# Mutating a minibinder against a phasin domain-containing protein

The target is a phasin domain-containing protein from asterids.

Target sequence: MKKRSTRKSSAAANLASPLPTIQTQACQQVVDEAEKEYKKMSERISESREAMKASFAEFIAEAQASASRVCKTSIPELSQSFEKAIDVLQNRYGISSASK

Starting binder sequence: MSEEEKIKEIEKELVAEFISEVLPLIPKYIGVAKAMKKAKEEGDDETFEKLSKQADEILKTMQKLHDKLDEKLEKLEN

Predicted structure:
């Protein structure tokens, strides 16, 4: 049958080897899904790092402006900015605000 | 616990550590800012300058804590 074939053999040999069994296909699917999940997680962590860098740079810039200009910003507004920045992180990661 | 849940838990612990280290710096910074306003209102330039340096030190410490967190998250990203 081969012929004879490469068809079959292309099949077979299309496989250049036998087709994976259903058991092997299930294991490969689990591996493939795990790899996808790790990639998604890596991308999520990278995006979170970039968002935190941007938020923290803004937070530092606001604090520096307040200190260097003898507080055109009211002290309550500055305190609120700090609390907001912390709150965003706590909400993003599901961290208890009891430490507040 | 799945592998994803373990990673998220580690990430949460790292962020919680960062928050616990930054939280006590916030009232210190606010206190310095209040004293800077008072020094400026009183025309006490020497005190104002000293307090400005203290504020900068607190911000530098906050920056170091953020950089430490970012380094730990970078390792987790891999």
């Amino acid at each position: 049958m081969k012929k004879r074939s490469t068809r079959k053999s292309s099949a077979a040999a299309n496989l250049a080897s036998p087709l994976p069994t259903i058991q092997t296909q299930a294991c490969q699917q689990v591996v493939d899904e795990a790899e996808k999940e790790y990639k998604k997680m890596s991308e999520r962590i990278s995006e979170s790092r970039e968002a935190m860098k941007a938020s923290f740079a803004e937070f530092i810039a606001e604090a520096q402006a307040s200190a260097s200009r003898v507080c055109k910003t009211s002290i309550p507004e500055l305190s609120q900015s700090f609390e907001k920045a912390i709150d965003v992180l706590q909400n993003r990661y599901g961290i208890s605000s009891a430490s507040k | 616990m799945s592998e994803e849940e373990k990673i998220k838990e580690i990430e949460k612990e790292l962020v919680a550590e960062f928050i616990s280290e930054v939280l006590p710096l916030i009232p210190k910074y606010i206190g310095v800012a209040k004293a800077m306003k008072k020094a400026k209102e009183e025309g006490d330039d020497e005190t104002f300058e000293k307090l400005s340096k203290q504020a900068d030190e607190i911000l530098k410490t906050m920056q170091k804590l953020h950089d430490k967190l970012d380094e730990k998250l970078e390792k987790l990203e891999n």

Every structure and effect on binding described here is a computer's prediction, not a measurement.

## Trial 1: E11R + Y29F

In binder helix 1, E11 forms a salt bridge with target R44, and Y29 hydrogen-bonds to the backbone of target A63. What follows from reversing the charge and removing the hydroxyl?

Predicted binding is reduced, so the starting design remains the reference, the design to beat. The variant cannot be placed reliably. Repulsion from R44 or the missing hydroxyl could be responsible.

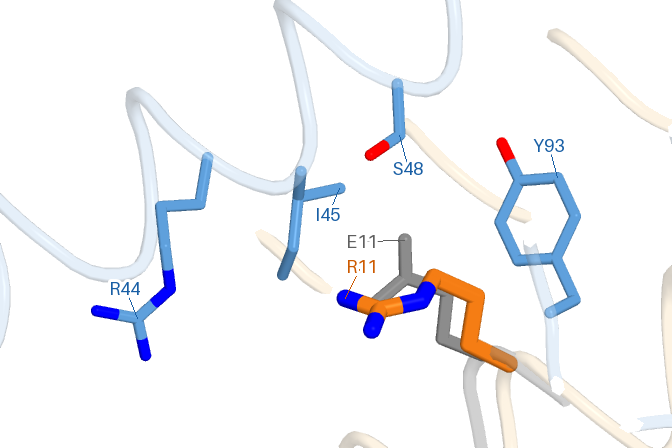
E11R is shown with target R44, I45, S48 and Y93, with the old side chain gray, the new one orange and target residues blue. In every panel, a dashed line is a polar contact in that particular model; the description keeps to bonds found in a majority of the models.

## Trial 2: L23I + M62E

Binder L23 in helix 1 touches target I86, while M62 in helix 2 lies against target F59 and F82. How do isoleucine and glutamate fare?

Computed binding goes down, and the binder's placement is uncertain. Burying a charge among aromatic rings is a likely cost, though L23I may contribute.

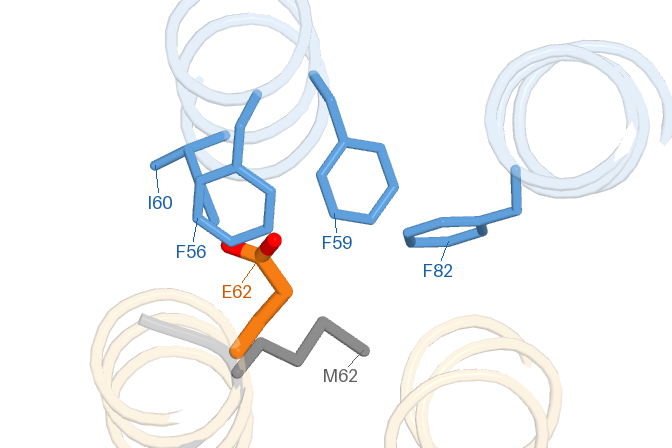
M62E, laid onto the earlier design's pose, appears with target F56, F59, I60 and F82.

## Trial 3: L73E

L73 in binder helix 2 rests against target R49. What does a negative charge do here?

The variant is a poorer predicted binder, with no dependable arrangement on the target. Leucine's nonpolar contact may be worth more than a possible salt bridge.

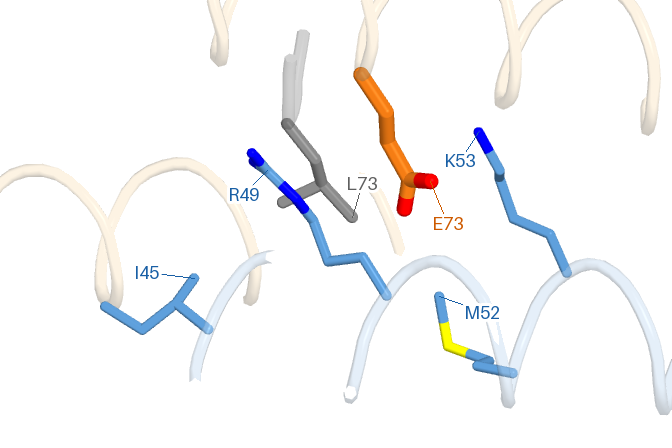
L73E is shown with target I45, R49, M52 and K53.

## Trial 4: V15L

V15 in binder helix 1 nestles against target Y93 and I95. How does a longer hydrophobic side chain compare?

It is predicted to diminish binding. The new contacts are unresolved, but the site may suit a compact nonpolar residue.

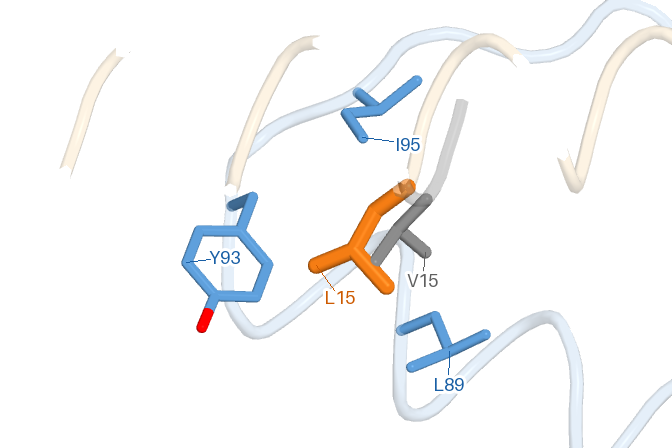
V15L appears beside target L89, Y93 and I95.

## Trial 5: H66Y + E74K

In binder helix 2, H66 touches target K53 and F56, and E74 touches target R49. What comes of a larger ring and a reversed charge?

Predicted binding is improved, and this variant becomes the reference. Y66 meets target M52 and A57, while K74 stays against R49 despite their like charges. Elsewhere, binder K37 and K40 make new interactions with target C71. Tyrosine may cover the nonpolar surface more fully, but neither mutation is tested alone.

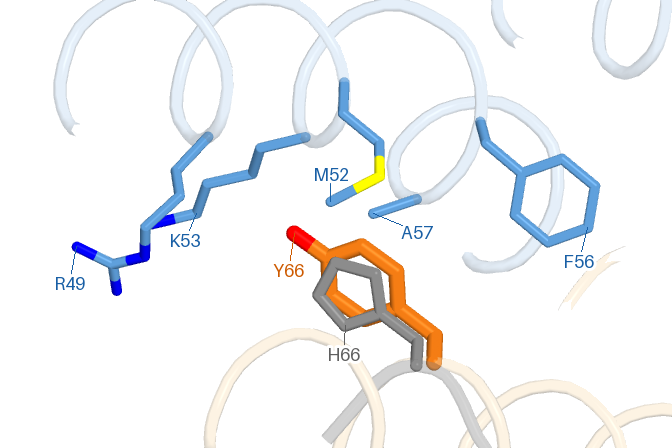
H66Y is shown with target R49, M52, K53, F56 and A57.

## Trial 6: E77D

At the end of binder helix 2, E77 forms a salt bridge with target R49, touches I45 and S46, and hydrogen-bonds through its backbone to S42. Does shortening it matter?

Computed binding goes down, and the complex is poorly defined. Aspartate keeps the charge, so glutamate's reach probably counts.

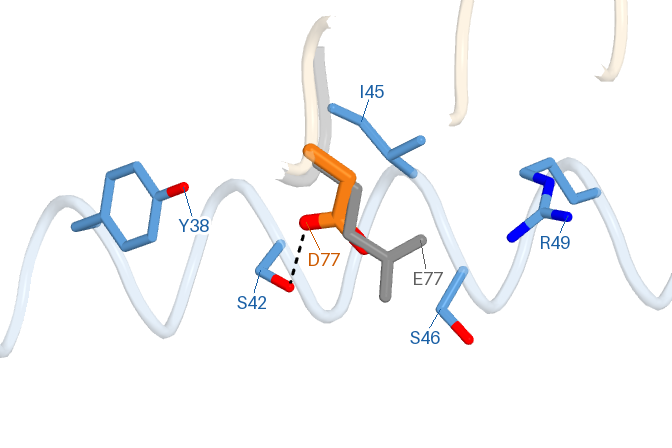
E77D appears with target Y38, S42, I45, S46 and R49.

## Trial 7: V15E + K37Y

In binder helix 1, V15 contacts target Y93 and I95, while K37 hydrogen-bonds to the target backbone at C71 and T73. What happens with an acid and an aromatic ring in their places?

This is a far poorer predicted binder, without a trustworthy pose. A charge in valine's hydrophobic site and the loss of lysine's amino group could both hurt.

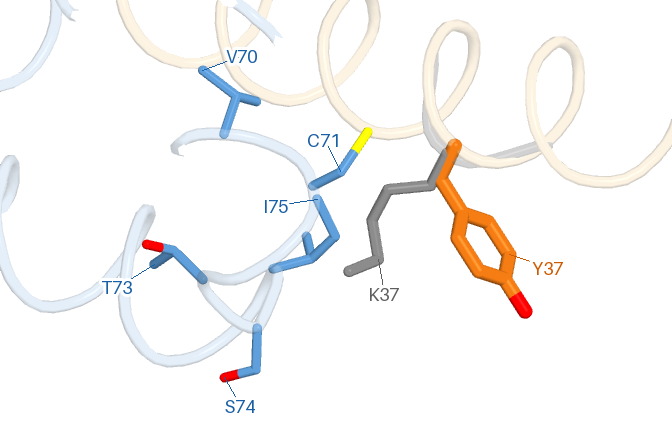
K37Y, laid onto the earlier design's pose, is shown with target V70, C71, T73, S74 and I75.

## Trial 8: K12R + M36R

Also in binder helix 1, K12 hydrogen-bonds to the backbone of target G94 and touches I95, while M36 touches target A67. How does arginine do at both positions?

Predicted binding is reduced, and the docking is uncertain. Arginine's broad, charged tip may fit either site poorly.

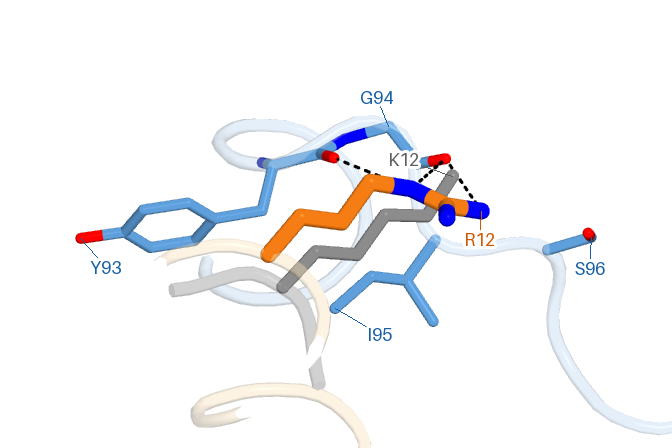
K12R appears with target Y93, G94, I95 and S96.

## Trial 9: Y66D + L76H

In binder helix 2, Y66 lies against target M52 and A57, and L76 only grazes target I45. What is the effect of more polar replacements?

Computed binding falls steeply, and no reliable complex emerges. Trading a ring for a short acid beside nonpolar residues is a plausible cause, although L76H cannot be excluded.

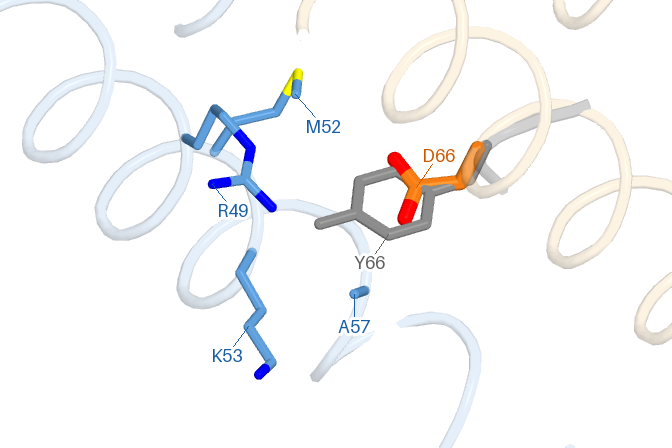
Y66D, laid onto the earlier design's pose, is shown with target R49, M52, K53 and A57.

## Trial 10: I19L + E77P

I19 in binder helix 1 touches target Q90, and binder E77 pairs with target R49. What do leucine and proline change?

The pair is predicted to diminish binding. L19 now meets target I86, L89 and I95, and P77 meets target Y38, M41 and I45. Losing the R49 salt bridge and the hydrogen bond to target S42 may outweigh these contacts.

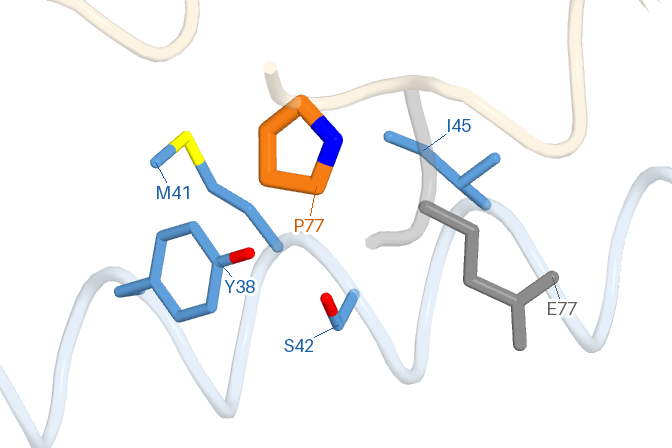
E77P appears with target Y38, M41, S42 and I45, with the old binder laid onto the new pose.

## Trial 11: F18I + N78M

F18 in binder helix 1 contacts target F56 and L89, and the backbone of the binder's terminal N78 hydrogen-bonds to target Y38. How do isoleucine and methionine compare?

They make a poorer predicted binder whose position is unsettled. Isoleucine may fill the ring's space incompletely, but its effect cannot be separated from that of N78M.

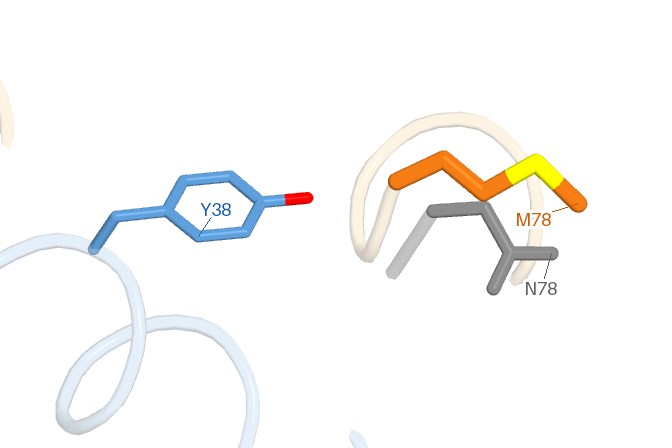
N78M is shown with target Y38.

## Trial 12: A16V + K37R

In binder helix 1, A16 brushes target I95, and K37 bonds to the backbone of target C71 and T73. What if both side chains grow?

Computed binding goes down. V16 settles against I95, but R37 only skims the target from C71 to I75. The lost hydrogen bonds may cost more than valine adds.

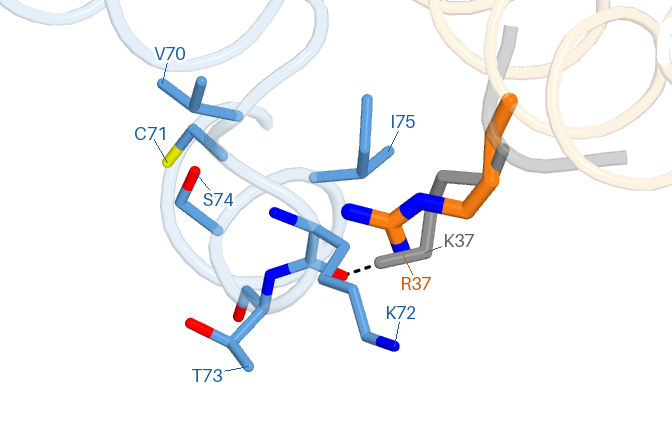
K37R appears with target V70, C71, K72, T73, S74 and I75.

## Trial 13: E11T

Binder E11 pairs with target R44 and leans on Y93. How does a small, neutral residue serve here?

Predicted binding is reduced. T11 still touches Y93 but loses the salt bridge, suggesting that glutamate's pairing with R44 contributes.

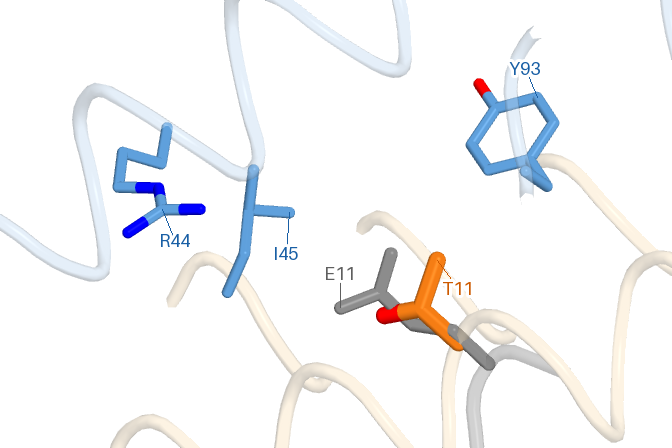
E11T is shown with target R44, I45 and Y93.

## Trial 14: E4G + K34W

In binder helix 1, E4 touches target M41 and forms a salt bridge with R44, while K34 touches target I75. What results from removing one side chain and enlarging the other?

The result is a poorer predicted binder. W34 covers target I75 and P76, but G4 hardly reaches M41. The missing salt bridge and glycine's weak helix preference may offset the added contact.

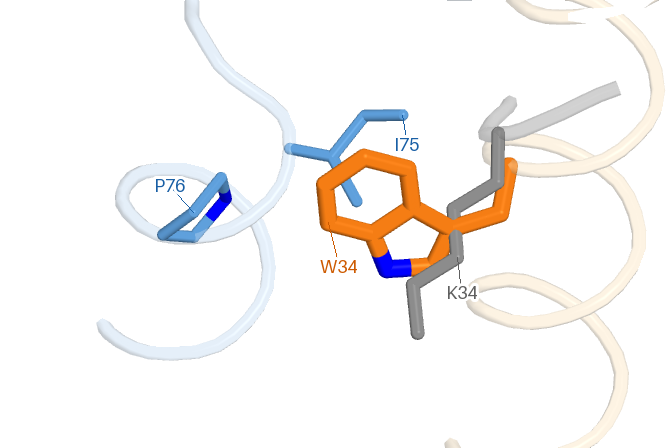
K34W appears beside target I75 and P76.

## Trial 15: Y29L

In the reference, binder Y29 sits against target L78 and F82. Can leucine stand in for it?

Predicted binding is greatly reduced, and the variant has no credible placement. Leucine is hydrophobic too, so the ring's size and flat shape probably matter.

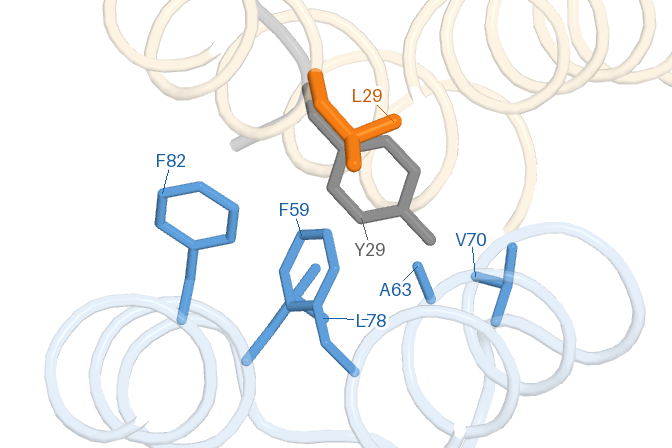
Y29L is shown with target F59, A63, V70, L78 and F82.

## Trial 16: A33L

A33 in binder helix 1 makes only glancing contact with target V70, I75 and L78. What does a bulkier side chain do?

Computed binding goes up sharply, and A33L joins the reference. L33 presses against target S66, A67 and V70, and binder I26 gains contact with target F59. Leucine likely fills space that alanine leaves empty.

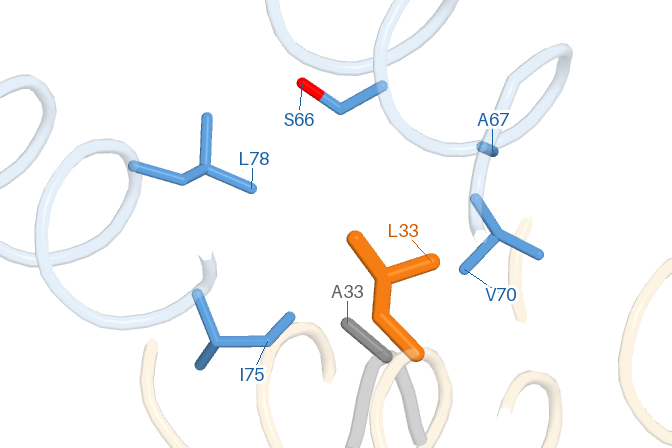
A33L appears with target S66, A67, V70, I75 and L78.

## Trial 17: F48Y + S52Y

In binder helix 2, F48 touches target V70, while S52 has no consistent partner. How does tyrosine fare at both sites?

The pair is predicted to boost binding and is carried into the reference. Y52 rests on target A67 and hydrogen-bonds to S68, whereas Y48 makes only faint contact. This points toward S52Y, though no trial isolates it.

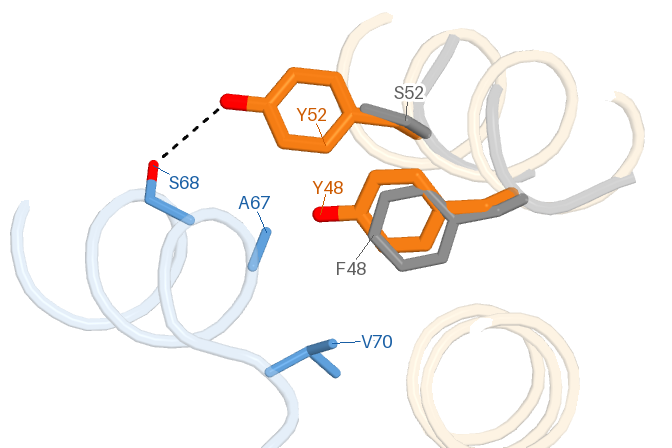
F48Y + S52Y is shown with target A67, S68 and V70.

## Trial 18: E11D + F18W

Binder E11 pairs with target R44, and binder F18 contacts target F56 and L89. What about a shorter acid and a larger ring?

Predicted binding is reduced. Yet D11 keeps the salt bridge and adds a hydrogen bond to target S48, while W18 keeps its partners and adds target M52. These contacts do not explain the decline.

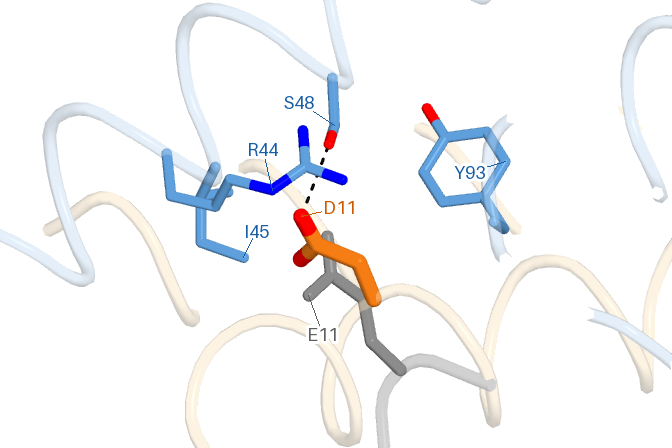
E11D appears with target R44, I45, S48 and Y93.

## Trial 19: I19V + Y29L

Binder I19 now touches target L89 and Q90, while binder Y29 contacts target F82 and bonds to the backbone of A63. What happens when both shrink?

Computed binding drops a long way, leaving the pose in doubt. This echoes Y29L alone, so losing the tyrosine is the likelier cause, though I19V may add to it.

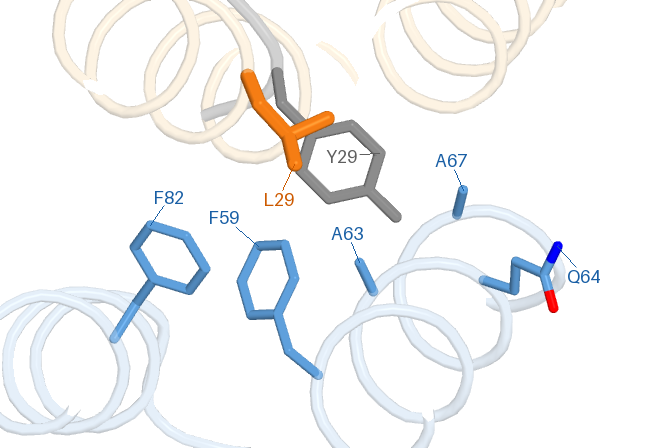
Y29L is shown with target F59, A63, Q64, A67 and F82.

## The resulting design: A33L + F48Y + S52Y + H66Y + E74K

The best design comes from trial 17. It is a far better predicted binder than the start, and its interface is modelled with confidence.

Final sequence: MSEEEKIKEIEKELVAEFISEVLPLIPKYIGVLKAMKKAKEEGDDETYEKLYKQADEILKTMQKLYDKLDEKLKKLEN

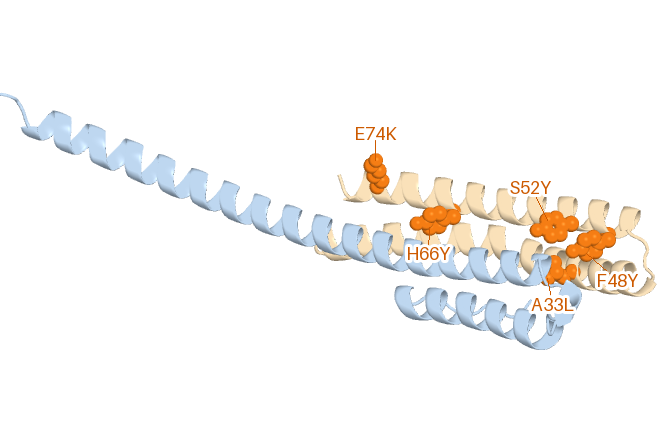
The final complex shows the target in pale blue and the binder in pale orange, with side chains that differ from the start as orange spheres.

## What this target wants from a binder

The predictions favor a hydrophobic face along the target's helices. On the binder, that means a compact V15 against target Y93 and I95, an aromatic Y29 near target A63 and F82, and leucine at position 33 against target S66, A67 and V70. Paired mutations give less direct support to binder F18, M62 and Y66 around target F56, and to binder Y52 beside target S68.

Around this face, the predictions favor glutamates at binder positions 11 and 77, reaching target R44 and R49, and possibly lysines at 12 and 37 to bond with the target backbone.

They disfavor shortening those glutamates, replacing Y29 with leucine, or putting an acid at binder position 73, and probably at 15, 62 or 66. Extra contacts alone do not guarantee better predicted binding, especially when an existing salt bridge or hydrogen bond is lost.